A lysine on a strand of bacterial ribonuclease 3, an enzyme that cuts double-stranded RNA, is surrounded by side chains from both contacting helices of the 64-residue minibinder studied here. All structures and binding outcomes below are computed, not measured.

Target sequence: MKTVKREHFEKAIGHVFKDPGLLTRALTHSSHAYETSPDHPEDNELLEFLGDSVIGLVTADFYFAAFPGRNEGELSKLKASATSTLALSQLARAIKLDKAVLLGKGEEKCGGRKKVSILAGSFEALAGAIYLDGGFDAARRFVCGLLRSSLKPIKSETLTINNSKSALQEICQKAGLPAPDYRLVSEKGPAHDRTFVVEVHLGDKVLAKSKGLSKKSAEQKAAEKVLKAFFGRKIKKISPEAFVIEAEDLTLP

Starting binder: MLTLEELFKKARKYLILFIKVYRYNYKRGGSTKASEKLMDKLLDIYHDLVEQLEEAEEEEEKKQ

Structure prediction before any mutation:
């Protein structure tokens, strides 16, 4: 990597490598290593192995401190979602790692620069390299900085929502309203392709109607529609099962 | 045709207005014919705006 491009990337990730060879190795996908040095390929796979554990520890430490009222099951689900292959690939894109990774010509032609698995693995490798170069504190700053940045509206004053129905129930409770009531309106189709239509009610008033492949999914989607109407762009999905609401609290005016 | 931002703002406005009337009636233990008609009107407007919002979101997702 040229000095000017390396310095630009190091600024973006917030870490200046003492050993620039660690950065080069973290960016080197196996396809590139085998094309350039087939006898002694030095790719990022060992760094990926190390980085997986580093990210896991840092993420667990982050959530343990940030959500002291959550039980083990809730924290485990949040961590699993935040460290999923998809989530890591999204973090990789945020620092333009998709543009920095070194791919072999074949892998490049097959669209490897867009592959979720390559991006997630390269992100882990980068975390491993930062850990080796700067220790746990450097790795923690890197990973936590990205987690905070992608969840910037989630300060201590925001709420992480892992269930739309639960969030809507909390909103109603705080507002002095009755709990939301979910009613199955229709159920159609064969057992393997069944569609459920559900309404969410406030007393006798319909707030939303939605459908899903299960009753539970339809209920969550109906609650989600009401939440979107209240918060609009302040709702951000941080994992398949979790939302963040960018608000000072969950209080209605 | 309203933008996605304008649709969100309007839908939120009418949902909040509905909630305020509902909460007032709920805490009083009842409603009047006038307040029931107002709640129904606010909900009708809200549901119409949500339908428009969903259509606009679907159109935006179909763009490449």
């Amino acid at each position: 990597m040229k000095t000017v491009k390396r310095e630009h990337f190091e600024k973006a990730i917030g870490h200046v490598f003492k050993d620039p060879g660690l950065l080069t190795r973290a960016l080197t996908h196996s396809s590139h290593a085998y094309e350039t040095s087939p006898d002694h390929p030095e790719d990022n796979e060992l760094l990926e192995f190390l980085g997986d554990s580093v990210i896991g520890l840092v993420t667990a430490d982050f959530y343990f401190a940030a959500f002291p009222g959550r039980n083990e099951g809730e924290l485990s689900k949040l961590k699993a979602s935040a460290t999923s292959t998809l989530a890591l690939s999204q973090l990789a894109r945020a620092i333009k790692l998709d543009k920095a990774v070194l791919l072999g010509k074949g892998e490049e032609k097959c669209g490897g620069r867009k592959k979720v698995s390559i991006l997630a693995g390269s992100f882990e490798a980068l975390a491993g390299a930062i850990y080796l170069d700067g220790g746990f504190d450097a790795a923690r700053r890197f990973v936590c900085g990205l987690l905070r940045s992608s969840l910037k509206p989630i300060k201590s004053e925001t709420l992480t929502i892992n269930n739309s129905k639960s969030a809507l129930q909390e909103i109603c409770q705080k507002a002095g309203l009755p709990a939301p009531d979910y009613r199955l309106v229709s159920e159609k189709g064969p057992a393997h392709d069944r569609t459920f239509v559900v309404e969410v009610h406030l007393g006798d008033k319909v707030l939303a109607k939605s459908k899903g492949l299960s009753k539970k999914s339809a209920e969550q989607k109906a609650a989600e529609k009401v939440l979107k109407a209240f918060f609009g762009r302040k709702i951000k999905k941080i994992s398949p099962e979790a939302f963040v609401i960018e608000a000072e609290d969950l209080t209605l005016p | 045709m309203l933008t996605l931002e304008e649709l969100f703002k309007k839908a939120r406005k009418y949902l909040i207005l509905f909630i305020k009337v509902y909460r007032y009636n709920y805490k009083r233990g009842g409603s009047t014919k006038a307040s029931e008609k107002l709640m129904d009107k606010l909900l009708d407007i809200y549901h119409d705006l949500v339908e428009q919002l969903e259509e606009a979101e679907e159109e935006e997702e179909k763009k490449q």

That lysine is K205. The binder's second helix pairs it with E36 and D40, while the first helix reaches across to target L177, P178 and F230. Residue numbers above 64 always belong to the target, and every substitution is in the binder. Each trial modifies the template, the best design so far, and is compared with it.

## Trial 1

Problem: Will L15→M, Y26→P and E36→S let the binder engage the target more strongly?

Solution: No, much less strongly, the prediction says. M15 keeps target F230 but trades A229 for L207. P26 loses the tyrosine's contacts with L177 and P178, and S36 reduces a salt bridge with K205 to a hydrogen bond. Proline may also disturb the first helix, but the three effects cannot be separated.

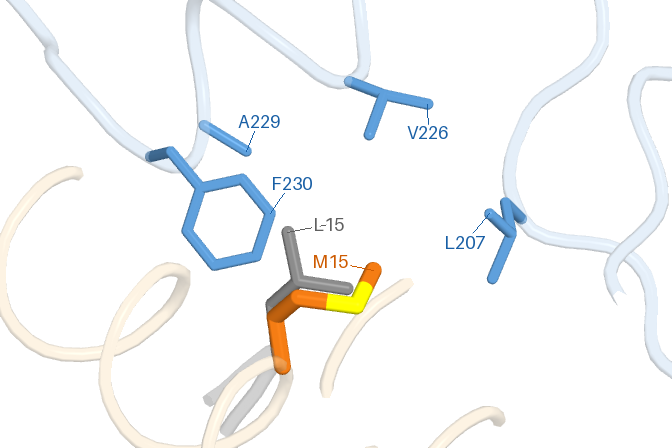
L15→M near target L207, A229 and F230, with the old side chain gray, the new one orange and target residues blue. The close-ups each come from a single predicted structure, whose polar contacts are dashed; the text goes by what most predictions agree on, which may be fewer bonds.

## Trial 2

Problem: Does the F18→W, Y26→W, H47→F variant gain or lose affinity?

Solution: It loses much of its predicted affinity, and no reliable bound arrangement emerges. In the template, F18 lies against target K205 and L207, and Y26 against L177 and P178. Tryptophans may crowd these spots, while phenylalanine cannot reproduce the hydrogen bond from H47 to the V206 backbone.

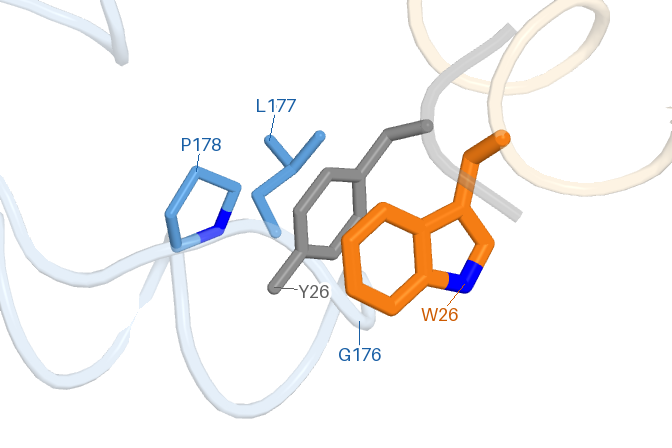
Y26→W overlaid on the template's pose, near target L177 and P178.

## Trial 3

Problem: Is combining F18→I, Y26→S and Y46→V beneficial, detrimental or neutral?

Solution: Strongly detrimental to predicted binding. The binder shifts as these aromatic rings disappear. I18 leaves target K205 and L207 and only grazes L177, S26 has no lasting contact, and V46 meets L207 instead of A229. The smaller side chains probably cover the surface less well.

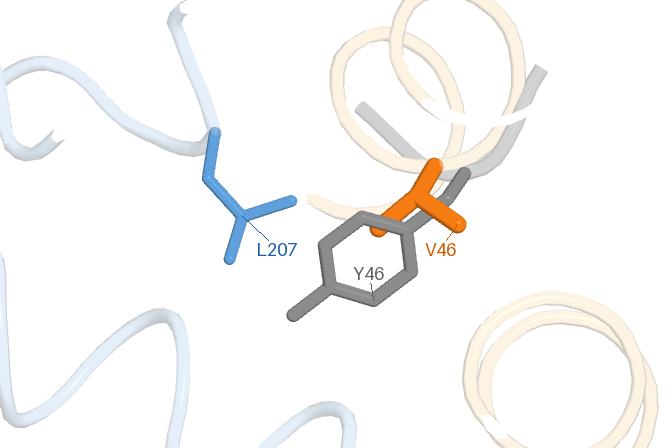
Y46→V near target L207, with the old binder overlaid on the new pose.

## Trial 4

Problem: After R23→Q, Y46→G and E54→L, how well does the binder bind?

Solution: Probably far less well, and its placement becomes uncertain. R23 touches target L177 and hydrogen-bonds to the P253 backbone, a reach glutamine may lack. On the second helix, glycine has no ring to rest on A229, and leucine cannot form the salt bridge with K225.

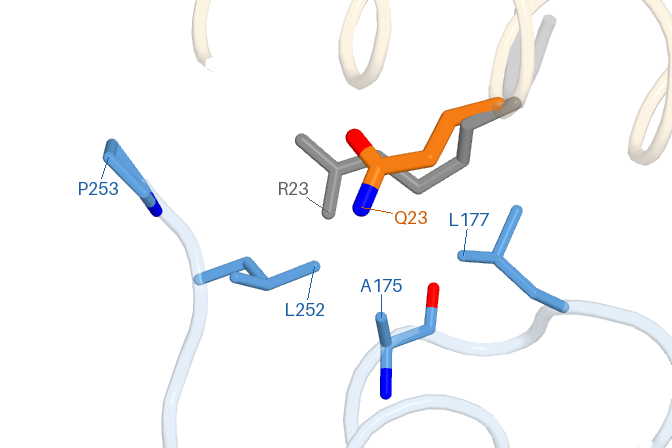
R23→Q overlaid on the template's pose, near target A175, L177, L252 and P253.

## Trial 5

Problem: Will R12→L, L15→F and F18→I strengthen the binder's hold?

Solution: No, the modelled hold is far weaker, with no dependable pose. Leucine cannot make R12's hydrogen bond to the backbone of target F230. F15 may be too bulky for leucine's place against A229 and F230, and I18 offers less surface to K205 and L207. Any of these could contribute.

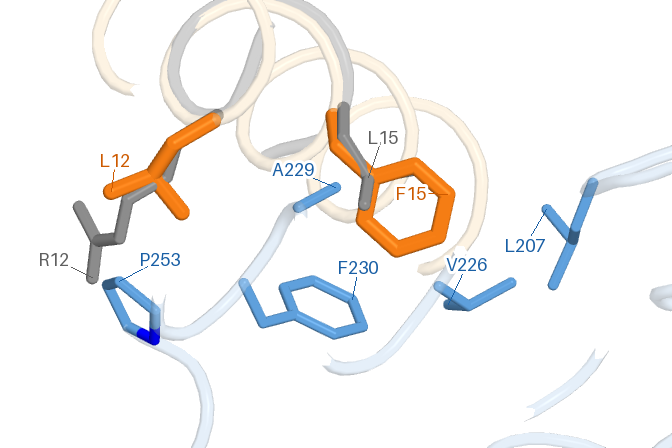
L15→F and R12→L overlaid on the template's pose, near target A229 and F230.

## Trial 6

Problem: Does the E36→P variant gain or lose affinity?

Solution: It loses predicted affinity. E36 sits near the negative charge of target D204 but also forms a salt bridge with K205, whereas P36 makes no steady contact. The lost attraction, perhaps with some helix strain, apparently outweighs any relief from repulsion.

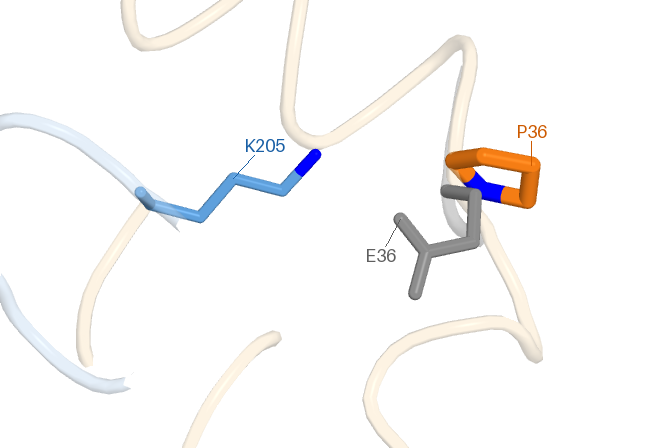
E36→P beside target K205.

## Trial 7

Problem: Is combining F8→Y, I19→L and Y22→F beneficial, detrimental or neutral?

Solution: Beneficial in the prediction, so all three first-helix substitutions enter the template. Y8 keeps target G232 and adds R233, and L19 keeps L177. F22 gives up a hydrogen bond to the G203 backbone but still covers L177, P178, L202 and K205, suggesting that the ring matters more than the hydroxyl. Binder K20 also takes over the P253 backbone hydrogen bond from R23. No single substitution can claim the gain.

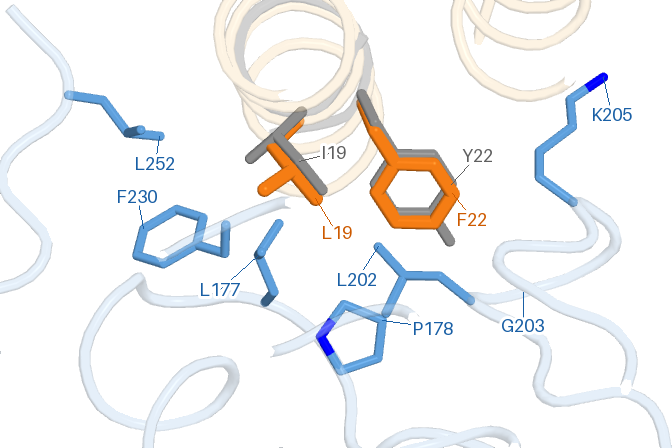
Y22→F and I19→L among target L177, P178, L202, K205 and F230.

## Trial 8

Problem: After R23→M, how well does the binder bind?

Solution: Probably less well. In the current template, R23 rests on target L177 and hydrogen-bonds to the A175 backbone. Methionine keeps only the nonpolar contact, and K20's bond to P253 also disappears. Arginine's polar tip thus seems useful.

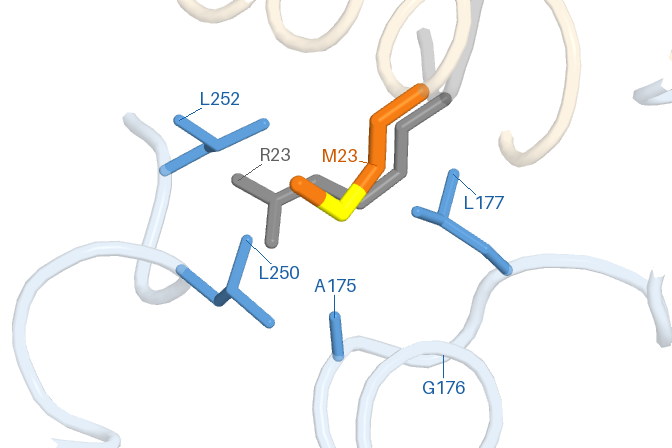
R23→M near target A175, L177 and L252.

## Trial 9

Problem: Will L19→R let the binder engage the target more strongly?

Solution: No, predicted engagement is far weaker, and the binder finds no convincing position. L19 touches target L177 within a hydrophobic patch, where burying arginine's charge is likely to be costly.

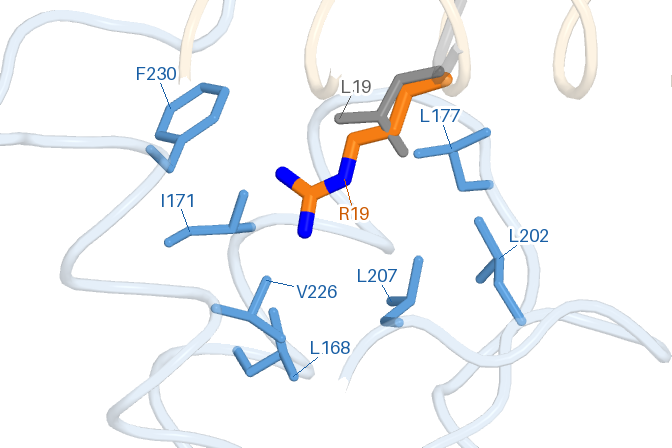
L19→R overlaid on the template's pose, near target L177, L202, L207 and F230.

## Trial 10

Problem: Does the L19→S, D40→S, L43→V variant gain or lose affinity?

Solution: Predicted affinity falls sharply. S19 only brushes target L177 and L252. At K205, S40 replaces a salt bridge with a hydrogen bond, V43 makes scant contact where leucine sat snugly, and binder F22 loses touch. Both regions appear to loosen together.

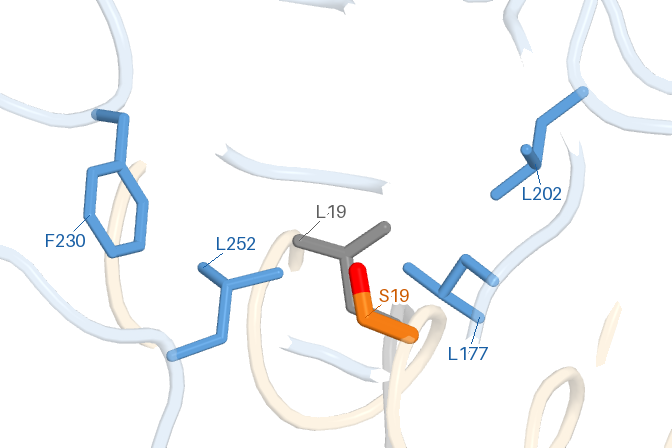
L19→S near target L177, L202, F230 and L252.

## Trial 11

Problem: Is combining L19→Y, Y26→T and E36→T beneficial, detrimental or neutral?

Solution: Strongly detrimental, as modelled. Y19 touches more of the target, adding L202, L207, F230 and L252 to L177. However, T26 loses L177 and P178, and T36 cannot keep the K205 salt bridge. Tyrosine may crowd the patch, or the other losses may hide its benefit.

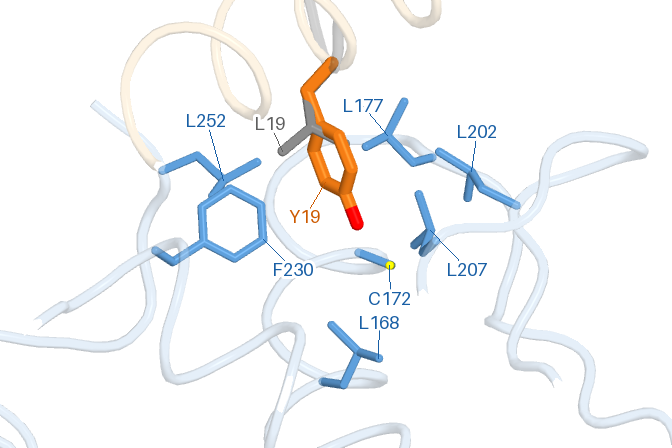
L19→Y among target L177, L202, L207, F230 and L252.

## Trial 12

Problem: After L19→A, how well does the binder bind?

Solution: Probably less well. A19 touches target L252 but no longer reaches L177. Alanine is nonpolar yet presumably too small to fill the space, a milder penalty than arginine's.

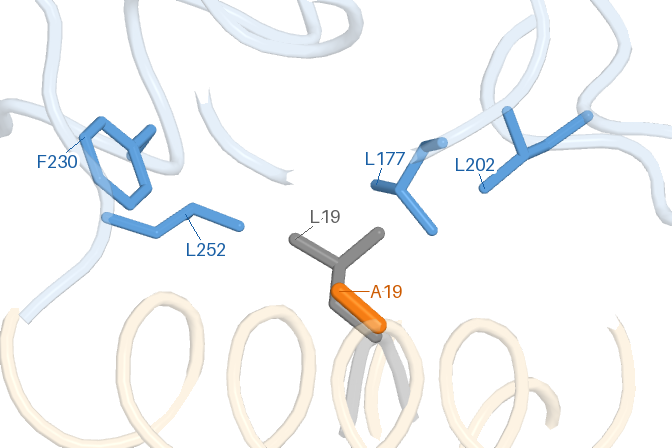
L19→A near target L177, L202, F230 and L252.

## Trial 13

Problem: Will R12→T, L15→V and E54→Y tighten the interaction?

Solution: No, it is predicted to weaken. T12 hydrogen-bonds to the backbone of target A229 instead of F230, and no longer lies against F230. V15 keeps both of leucine's partners, while Y54 touches K225 without a salt bridge. The changes at 12 and 54 are plausible causes, though neither is isolated.

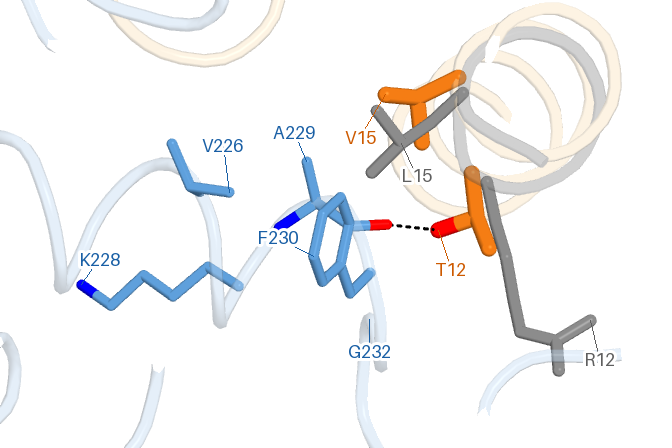
R12→T and L15→V near target A229, F230 and G232.

## Trial 14

Problem: Does the E54→K variant gain or lose affinity?

Solution: It loses affinity in the model. The salt bridge to target K225 vanishes, and K54 finds no stable partner. Together with the previous trial, this suggests that the second helix benefits from a negative charge here.

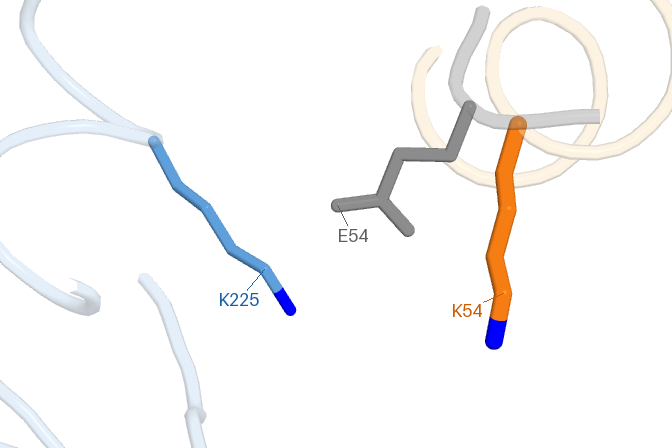
E54→K beside target K225.

## Trial 15

Problem: Is L19→K beneficial, detrimental or neutral?

Solution: Strongly detrimental to predicted binding, leaving no trustworthy pose. Like arginine, lysine replaces the leucine facing target L177 with a charged group that the nonpolar surroundings probably cannot accommodate.

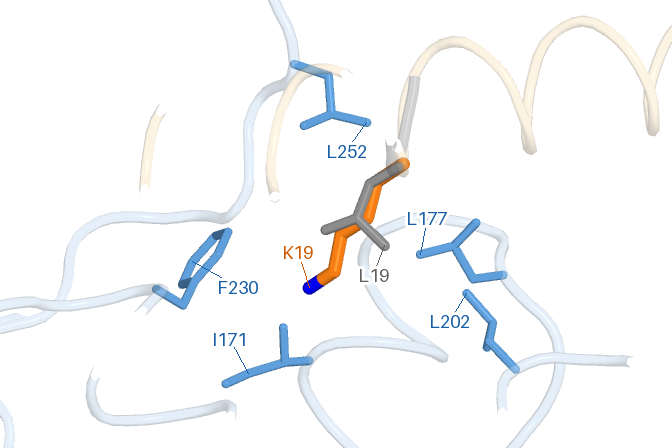
L19→K overlaid on the template's pose, near target L177, L202, F230 and L252.

## Trial 16

Problem: After L15→I, how well does the binder bind?

Solution: Probably less well. I15 keeps target F230 but loses A229. The two side chains are equal in size, so isoleucine's branching closer to the backbone may simply fit less well.

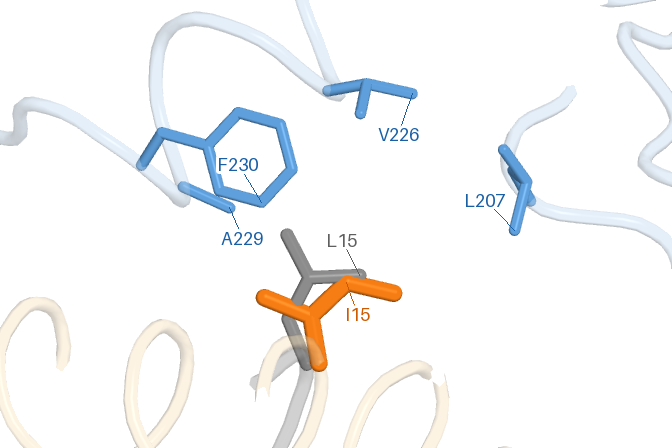
L15→I near target L207, V226, A229 and F230.

## Trial 17

Problem: Will K9→E let the binder engage the target more strongly?

Solution: Yes, more strongly in the prediction, and E9 joins the template. On the first helix, K9 has no steady target contact and E9 merely skims G232, so contacts do not explain the gain. A negative charge may suit this lysine- and arginine-rich part of the target.

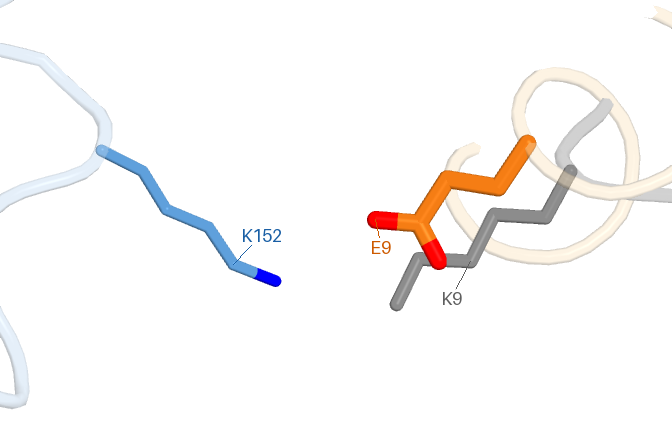
K9→E with target K152.

## Trial 18

Problem: Does the E5→V, K20→D, F22→R variant gain or lose affinity?

Solution: It loses much of its predicted affinity, and no clear binding mode remains. E5 has no regular target contact to lose. Aspartate is poorly suited to replace K20's hydrogen bond to the P253 backbone, and R22 puts a charge where a ring covers L177, P178, L202 and K205. These two are the likelier causes.

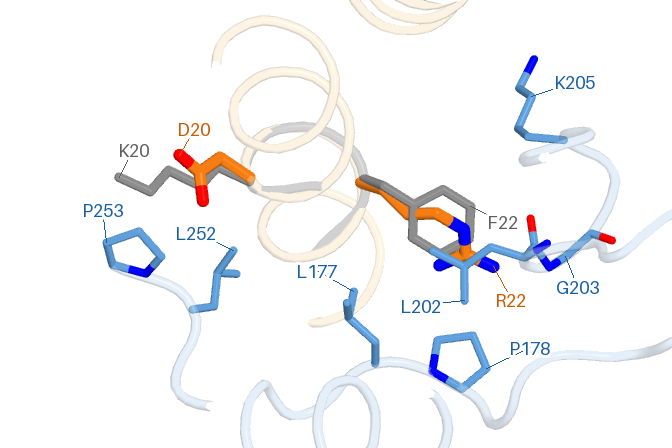
F22→R and K20→D overlaid on the template's pose, near target L177, L202, K205 and P253.

## What the target wants

The best design comes from trial 17 and carries F8→Y, K9→E, I19→L and Y22→F. Its interface is confidently modelled, and it is predicted to bind far better than the starting binder.

Final binder: MLTLEELYEKARKYLILFLKVFRYNYKRGGSTKASEKLMDKLLDIYHDLVEQLEEAEEEEEKKQ

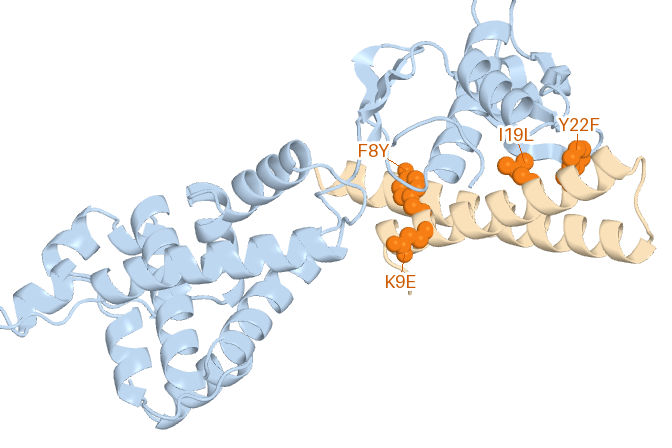
The final complex, with the target pale blue, the binder pale orange and side chains that differ from the start as orange spheres.

The predictions favor a nonpolar face on the first helix: leucine at 15 against target A229 and F230, and leucine at 19 against L177, F230 and L252. Aromatic rings at 18, 22 and 26 extend this face over L207, L202 and P178, though they are tested only alongside other substitutions. At the edges, binder R12, K20 and R23 hydrogen-bond to the target backbone, Y8 lies along G232 to K234, and glutamate is preferred to lysine at 9.

On the second helix, the predictions favor acids facing the target's lysines: E36 and D40 for K205, and E54 for K225. The final model also pairs E57 with K228, rests L43 on K205, and bonds Y46 and H47 to the strand backbone at L207 and V206. They disfavor a positive charge or a small side chain at 19, isoleucine at 15, methionine at 23, and giving up the salt bridges at 36 and 54.